# Side-chain preferences of a nanobody against the ribonuclease P protein component

An arginine projects from a helix of the target, the ribonuclease P protein component from Verrucomicrobiota, and meets both the framework and the CDR3 loop of a nanobody. Beside it lie hydrophobic strand residues and a basic loop. All structures here are computed, and every effect on binding is a model's assessment of a predicted interface rather than a measurement.

Target sequence: MAAQTPERLRFGRDTRLKQGRDFARVRQQGQRLVIGCLIANWRPLAAECGSRLGVVTSRKVGSAVARNRARRLLREAFRLHQHELAQPLELVLVARPSIAGKGFADVEQDFLTTLRKAKLLK

Starting nanobody: QWQLVESGGGLVQAGGSLRLSCTASGFTFDYYFMGWYRQTAGNEREWVAFILDDGSTGYADSVKGRFTISRDNAKNTVYLQMNSLKPEDTAVYYCAAEEEFFLNQSWGQGTPVTVSS

Modelled complex:
Amino acid sequence: MAAQTPERLRFGRDTRLKQGRDFARVRQQGQRLVIGCLIANWRPLAAECGSRLGVVTSRKVGSAVARNRARRLLREAFRLHQHELAQPLELVLVARPSIAGKGFADVEQDFLTTLRKAKLLK
Amino acid sequence: QWQLVESGGGLVQAGGSLRLSCTASGFTFDYYFMGWYRQTAGNEREWVAFILDDGSTGYADSVKGRFTISRDNAKNTVYLQMNSLKPEDTAVYYCAAEEEFFLNQSWGQGTPVTVSS
Repeated sequence: MAAQTPERLRFGRDTRLKQGRDFARVRQQGQRLVIGCLIANWRPLAAECGSRLGVVTSRKVGSAVARNRARRLLREAFRLHQHELAQPLELVLVARPSIAGKGFADVEQDFLTTLRKAKLLK
Repeated sequence: QWQLVESGGGLVQAGGSLRLSCTASGFTFDYYFMGWYRQTAGNEREWVAFILDDGSTGYADSVKGRFTISRDNAKNTVYLQMNSLKPEDTAVYYCAAEEEFFLNQSWGQGTPVTVSS
């Protein structure tokens, strides 16, 4: 193999939904559930696909620091549990303003409750 | 109390264009995700387009390439430019402000659009 290139370092980012057209697909074709500090929107993908995650925050969550923290908490919850999904998903998680007062354990619990109620777990 | 007021609807022939406007008052427009929906008699409101607070947009498959949503935060206004209109686009069009993406929507009164063949 030629010397490793920046392209291999970018493969992990293909698991993220880009805003706009990707979110439109989930909005039009997907399902939605609100649990605690998050709103989940999702659509199933074919079995050969990998799951993809989008995270949405708004200024109502708070400062840029607060919004970045919210994104990290939601991404981490997904990362830890994505192998428990019954099938691949395009998933959009929306941080509600109440996320600003929660730690990771609470966010993780809201996420798992969402997956269970939506019947998305194995 | 805050309000959303749509305008720009009317009668147009197939292939024509219309520009809808929605002006918001009484709230901090910049913080809200905005959207357009439409409704025909006897059916649920159908999502048409959204624009997020960062300017990102999305469209329903039925209108992609023909409709363009935009916002002017200085005027507290969201627009829907509708080109290449079809009779199937006939509906009452509603502007929505979304406090949380896809949820807690506040609506205007609607502006009717009729596309004649």

Numbering is sequential along each chain and follows no antibody scheme. The arginine is target R27, and the basic loop spans target T57 to K60. Each variant changes the nanobody's parent sequence, meaning the best design so far, and its changes are carried forward only if it comes out ahead.

1. Y31L replaces a CDR1 tyrosine lying against target R59, and F102E a CDR3 phenylalanine resting on target R27, R32 and N41. The variant is predicted to bind more weakly. Neither new residue can be placed reliably. Glutamate may be a poor substitute for a ring despite the nearby arginines, but the two effects cannot be separated.

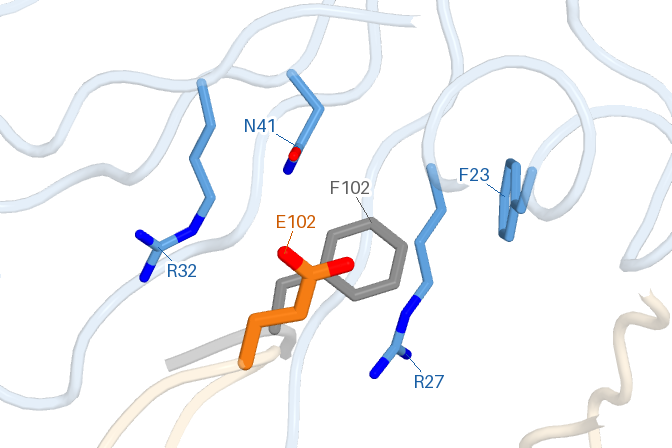
F102E is shown with the old side chain gray, the new one orange and target F23, R27, R32 and N41 blue. Dashes in these pictures mark polar contacts in a single prediction; the description keeps to bonds found in a majority of the models.

2. E99W and F102W both alter CDR3, where E99 grazes target K60 and F102 contacts target R27, R32 and N41. Predicted binding is about the same. W99 lies against target K60 and P97 and forms a backbone hydrogen bond to S58, while W102 keeps the old contacts and adds a backbone bond to target R32. Loss of the salt bridge from binder E98 to target R27 may offset these additions.

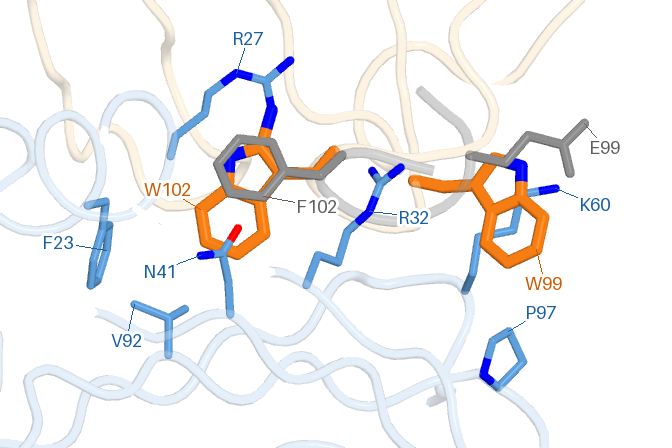
F102W and E99W appear with target residues including R27, R32, K60 and P97.

3. In CDR1, Y31F removes the hydroxyl from the ring on target R59, and Y32W replaces a tyrosine hydrogen-bonded to target K60. The pair comes out behind in the prediction. The new arrangement is uncertain, so a role for the lost hydroxyls remains conjecture.

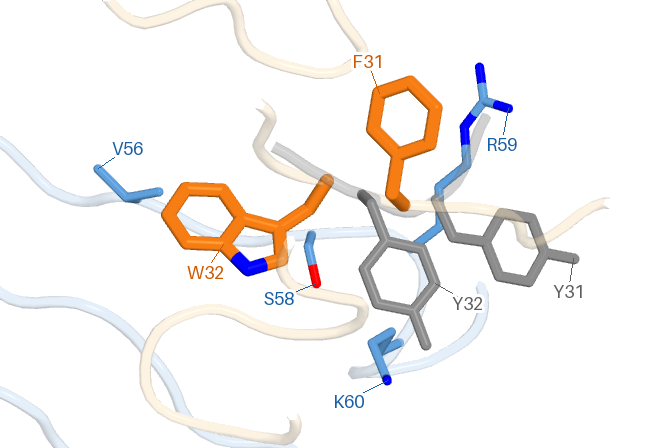
Y32W and Y31F are laid onto the parent's pose beside target V56, S58, R59 and K60.

4. E98Q neutralizes the CDR3 glutamate that forms a salt bridge with target R27. The result is a predicted loss. Q98 has no dependable modelled position, but since glutamine nearly matches glutamate in size, the missing charge is the likely cause.

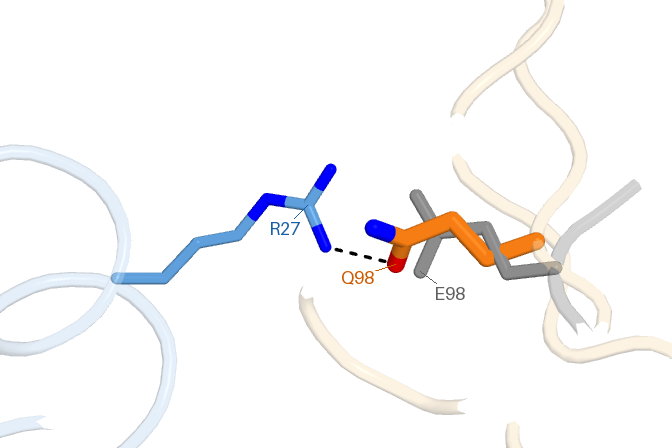
E98Q is shown beside target R27.

5. D54Q, S56M and Y59L fall in CDR2. S56 hydrogen-bonds to target Q19, which D54 only brushes, and Y59 lightly touches target A24 and Q28. This variant is predicted to bind more tightly and becomes the parent sequence. Q54 hydrogen-bonds to the backbone of target T57, M56 covers target G20 and F23, and L59 remains peripheral. The longer reach of Q54 and M56 plausibly helps, although no change is isolated. The gain comes despite loss of the binder's E98 salt bridge.

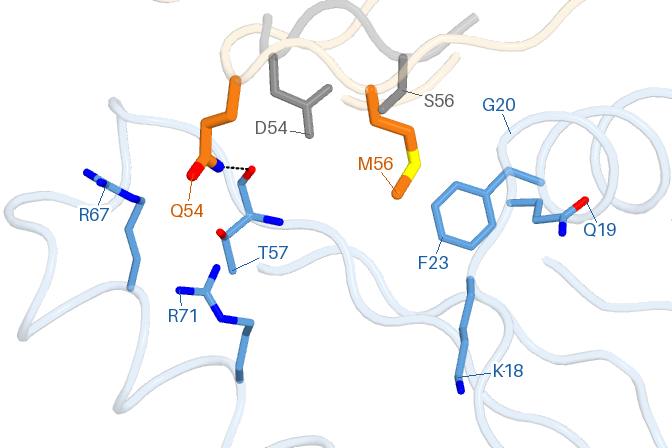
S56M and D54Q appear with target residues including Q19, G20, F23 and T57.

6. D53S shortens a CDR2 aspartate that sits against target S58 and hydrogen-bonds to the R59 backbone, while E99L replaces the glutamate grazing target K60. Predicted binding is weaker. L99 settles against that lysine, but S53 keeps only faint contact with the basic loop, suggesting that the aspartate's hold is missed.

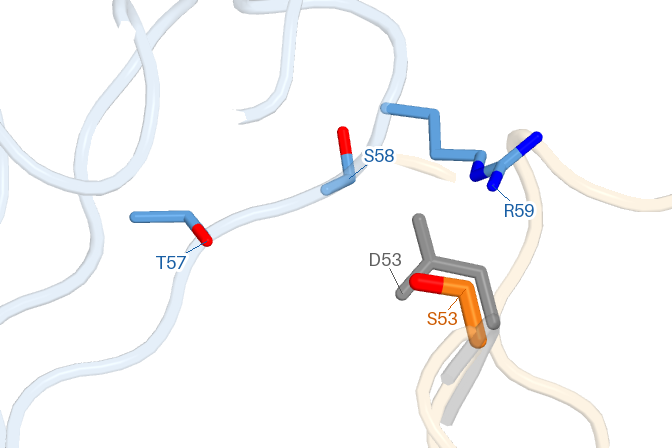
D53S is shown with target T57, S58 and R59.

7. D53S alone replaces the same aspartate at target S58 and R59. It comes out behind in the prediction. Serine merely skims target S58 and makes no bond to the R59 backbone, probably because it is shorter and a weaker acceptor than a carboxylate. The preceding loss therefore need not involve E99L.

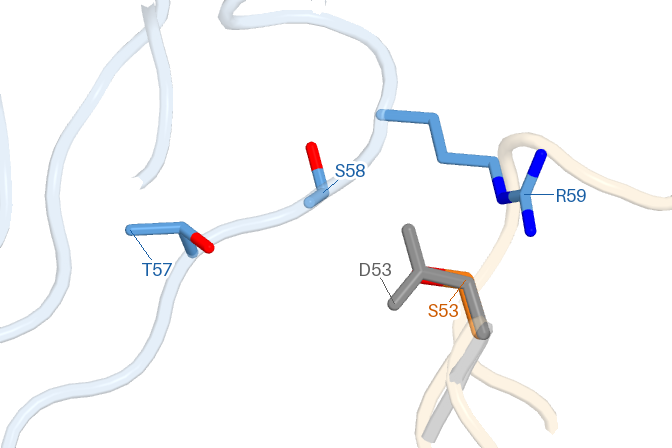
The single change D53S appears beside target T57, S58 and R59.

8. Y31T, D53Q and F102E alter all three CDRs. In the parent, Y31 contacts target K60, D53 holds target S58 and R59, and F102 rests on target R27 with a backbone bond to R32. A large predicted loss follows. None of the new residues is placed with confidence, so contacts cannot apportion the damage.

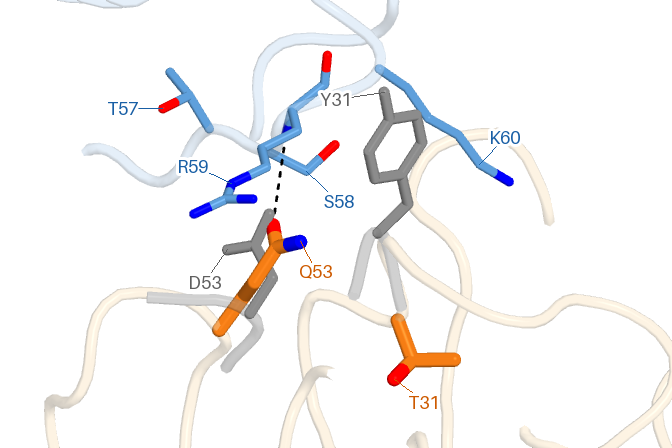
D53Q and Y31T are shown along target T57 to K60.

9. F33Y adds a hydroxyl to the CDR1 ring on target V56 and S58, while T57S and G58Y change binder CDR2 residues that scarcely reach target G20. The variant is predicted to bind more weakly. Y33 loses target V56, and Y58 covers target G20 and F23 as binder F50 shifts from target F23 and A24 to R27. The added bulk may displace useful packing, or the hydroxyl on Y33 may suit the valine poorly.

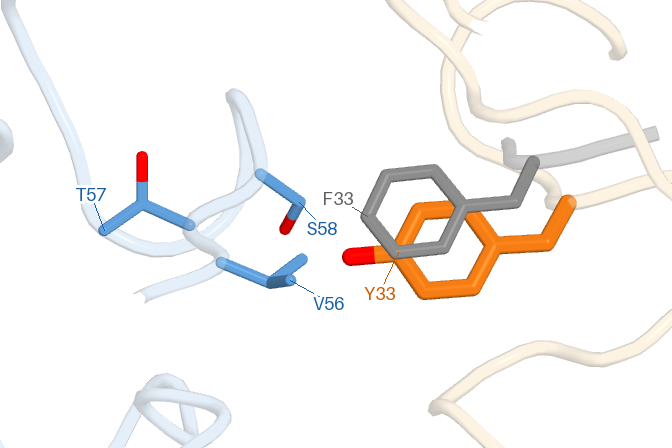
F33Y appears with target V56, T57 and S58.

10. F102L puts a smaller aliphatic side chain in place of the ring on target R27, at a residue whose backbone bonds to target R32. This is a predicted gain, and the change is kept. L102 retains the bond and fits against target R27, R32 and N41. Binder E98 regains its salt bridge and binder F101 reaches target V56, so leucine may leave its neighbors more room to settle.

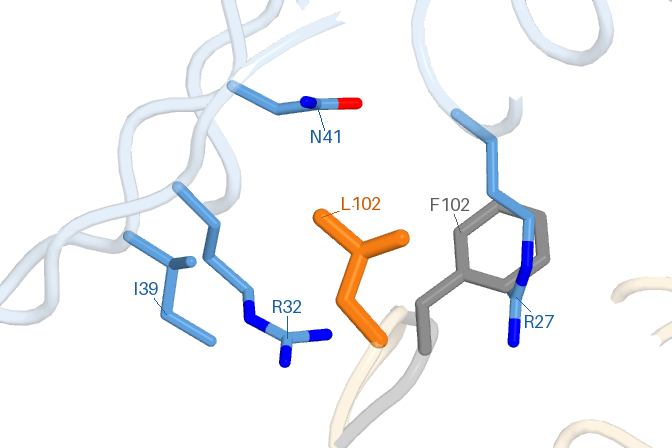
F102L is shown among target R27, R32, I39 and N41.

11. Y31F, by itself, removes the hydroxyl of the tyrosine lying on target R59 and K60. The variant falls behind in the prediction. F31 touches the same residues, so local contacts do not explain the loss, although a distant backbone bond from binder D61 to target Q28 disappears.

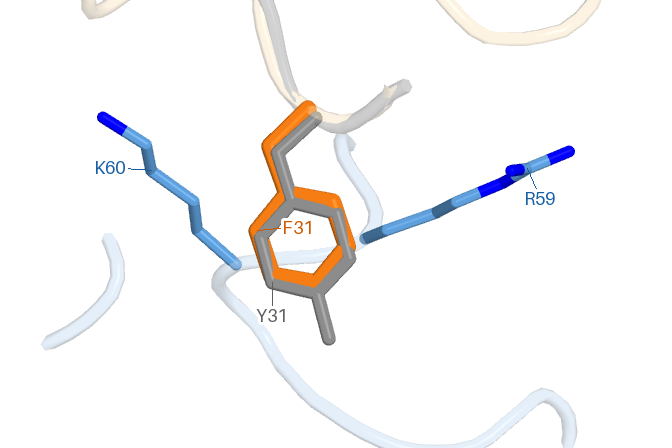
Y31F appears beside target R59 and K60.

12. D53E lengthens the aspartate that nestles against target S58 and R59 and bonds to the latter's backbone. Binding is predicted to be much weaker. E53 still touches target S58 but loses R59 and the hydrogen bond. With charge unchanged, the exact placement of the carboxylate appears to be what matters.

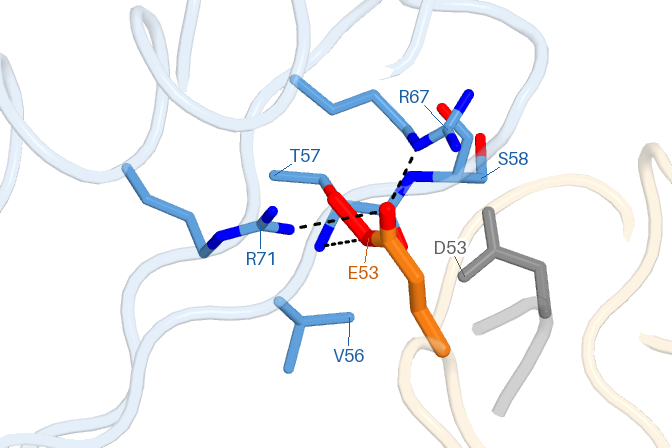
D53E is shown with the old binder laid onto the new pose, near target V56, T57, S58, R67 and R71.

13. E99W replaces a glutamate that, in this parent, forms a salt bridge with target K60. The prediction is essentially unchanged. W99 lies along the lysine and makes a backbone hydrogen bond to it, while binder E100 loses packing against target R96 and P97. This looks like an even exchange at a tolerant position.

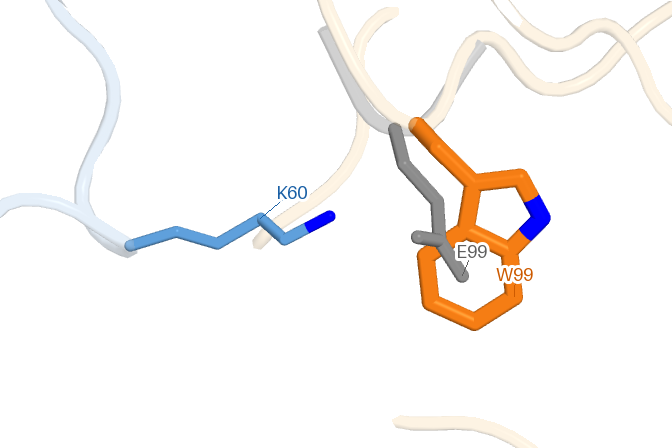
E99W appears next to target K60.

14. M56S shortens the methionine on target G20 and F23, and L102G removes the side chain contacting target R27, R32 and N41. Together they give a predicted loss. S56 hardly reaches target G20, and G102 keeps only the backbone bond to target R32. Neighboring CDR3 residues take up some vacated contacts, apparently too little to replace the hydrophobic surface removed.

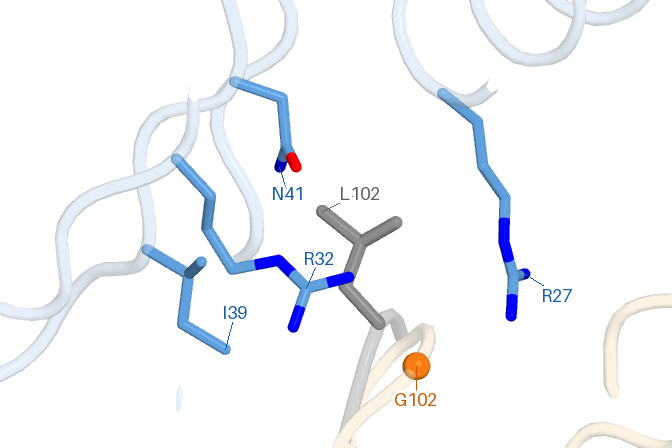
L102G is shown with target R27, R32, I39 and N41.

15. Y31L replaces the tyrosine on target R59 and K60, and F101W enlarges the CDR3 ring on target V56 and V94. The variant comes out ahead in the prediction, and both changes enter the parent sequence. L31 preserves the tyrosine's contacts. W101 keeps both valines, extends to target F23, R27 and V92, and hydrogen-bonds to target N41. An indole, with its broad face and NH donor, suits this partly polar pocket and is the likelier contributor, though it is not tested alone.

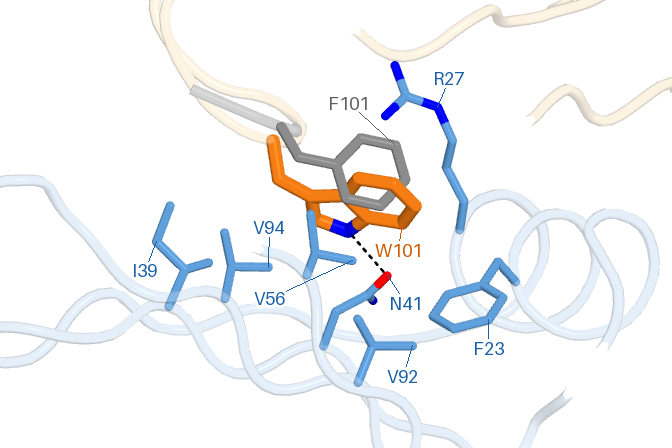
F101W appears among target F23, R27, I39, N41, V56, V92 and V94.

16. Q54D replaces the glutamine bonded to the target T57 backbone, and W101F shrinks the ring spanning the pocket from target F23 to V94. Weaker binding is predicted. D54 makes no persistent contact, and F101 retains only target V56 and V94. Either retreat could account for the loss.

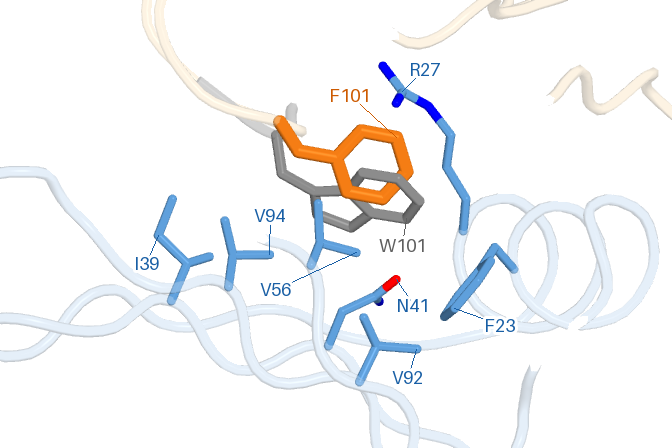
W101F is shown with target residues including F23, N41, V56 and V94.

17. D30R and Y32F change CDR1 residues that only brush target R59 and K60, respectively. The variant is about level with its parent in the prediction. R30 gains a backbone hydrogen bond to target R59 but brings like charges together, effects that may cancel. F32 remains marginal, suggesting that the hydroxyl there matters little in this parent.

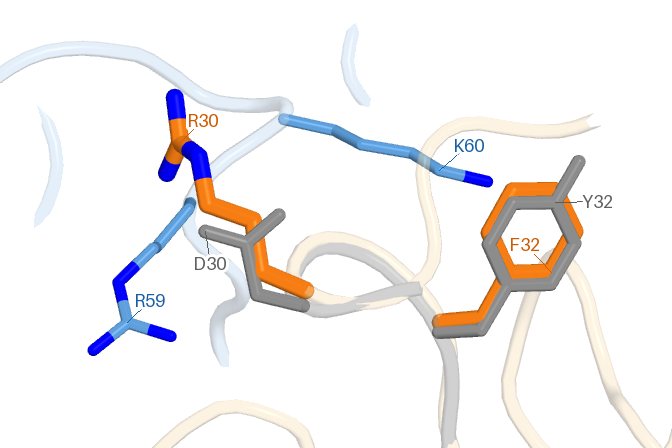
D30R and Y32F appear beside target R59 and K60.

18. L31D puts a carboxylate where leucine lies on target R59 and K60, and Q54D shortens the residue bonded to the target T57 backbone. The pair is predicted to bind more weakly. D31 contacts only target K60, and D54 has no stable partner. Added negative charge seems not to repay the lost packing and hydrogen bond, even beside a basic loop.

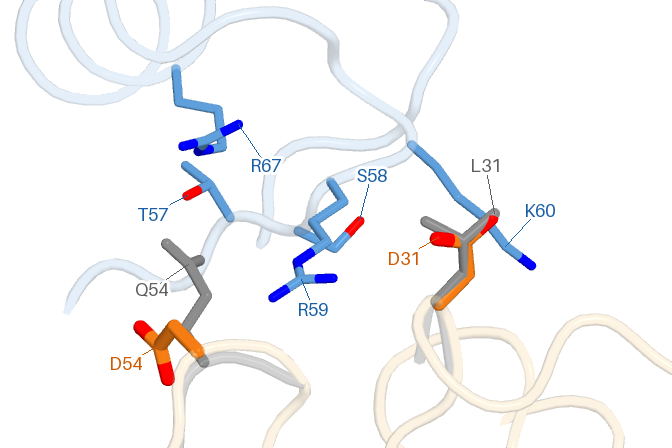
L31D and Q54D are shown with target T57 to K60 and R67.

19. E98Q, W101F and L102F together alter the salt bridge to target R27, the ring filling the pocket beside target N41, and the leucine on target R27 and R32. The predicted loss is large. Q98 only grazes target R27 and F101 keeps just target V94, although F102 remains in contact. Each change touches a partner of target R27, so their costs plausibly accumulate.

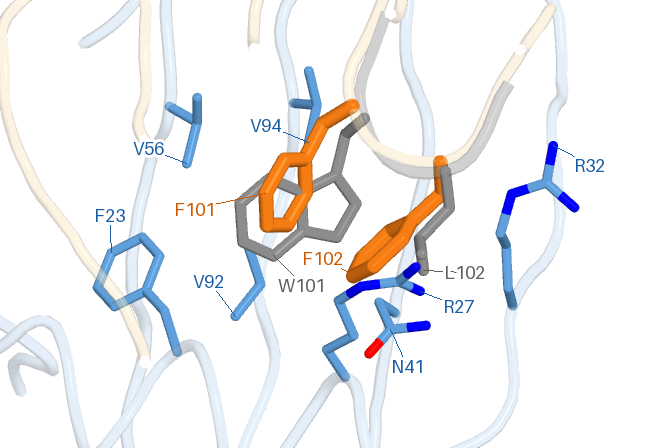
W101F and L102F appear with target residues including F23, R27, R32, N41 and V94.

The best design overall is variant 15, which is predicted to bind far more tightly than the starting nanobody and has a confidently modelled interface. It carries Y31L, D54Q, S56M, Y59L, F101W and F102L.

Final sequence: QWQLVESGGGLVQAGGSLRLSCTASGFTFDLYFMGWYRQTAGNEREWVAFILDQGMTGLADSVKGRFTISRDNAKNTVYLQMNSLKPEDTAVYYCAAEEEWLLNQSWGQGTPVTVSS

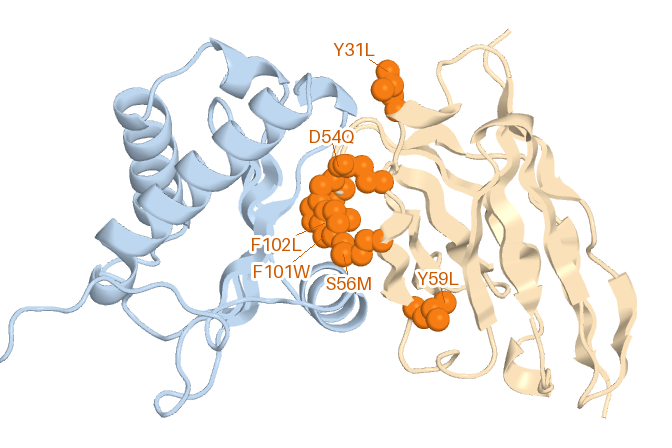
The whole final complex shows the target in pale blue and the binder in pale orange, with side chains that differ from the start as orange spheres.

The predictions favor a CDR3 that surrounds target R27 and covers the adjacent strands, with glutamate at binder position 98, tryptophan at 101 and leucine at 102. Single changes support the glutamate and leucine, whereas the case for tryptophan rests on combined changes. Binder Y37, W47, F50, E100 and L103 also carry the interface, but no alternatives to them are tested.

Along the target's basic loop, the predictions favor side chains of the length needed to bond to its backbone, clearly aspartate at binder position 53 and probably glutamine at 54. With less certainty, they favor nonpolar packing from binder M56 and F33. Leucine is accommodated at binder position 31, where phenylalanine falls behind tyrosine, and positions 30, 32 and 99 show some latitude.

The predictions disfavor shortening or lengthening binder D53 and neutralizing E98. Combinations that place glutamate or glycine at binder position 102, or tyrosine at 33 and 58, also lose. Although the site is rich in arginine and lysine, no variant that adds an acidic residue comes out ahead, so predicted binding appears to depend more on fit and the placement of each charge than on overall charge.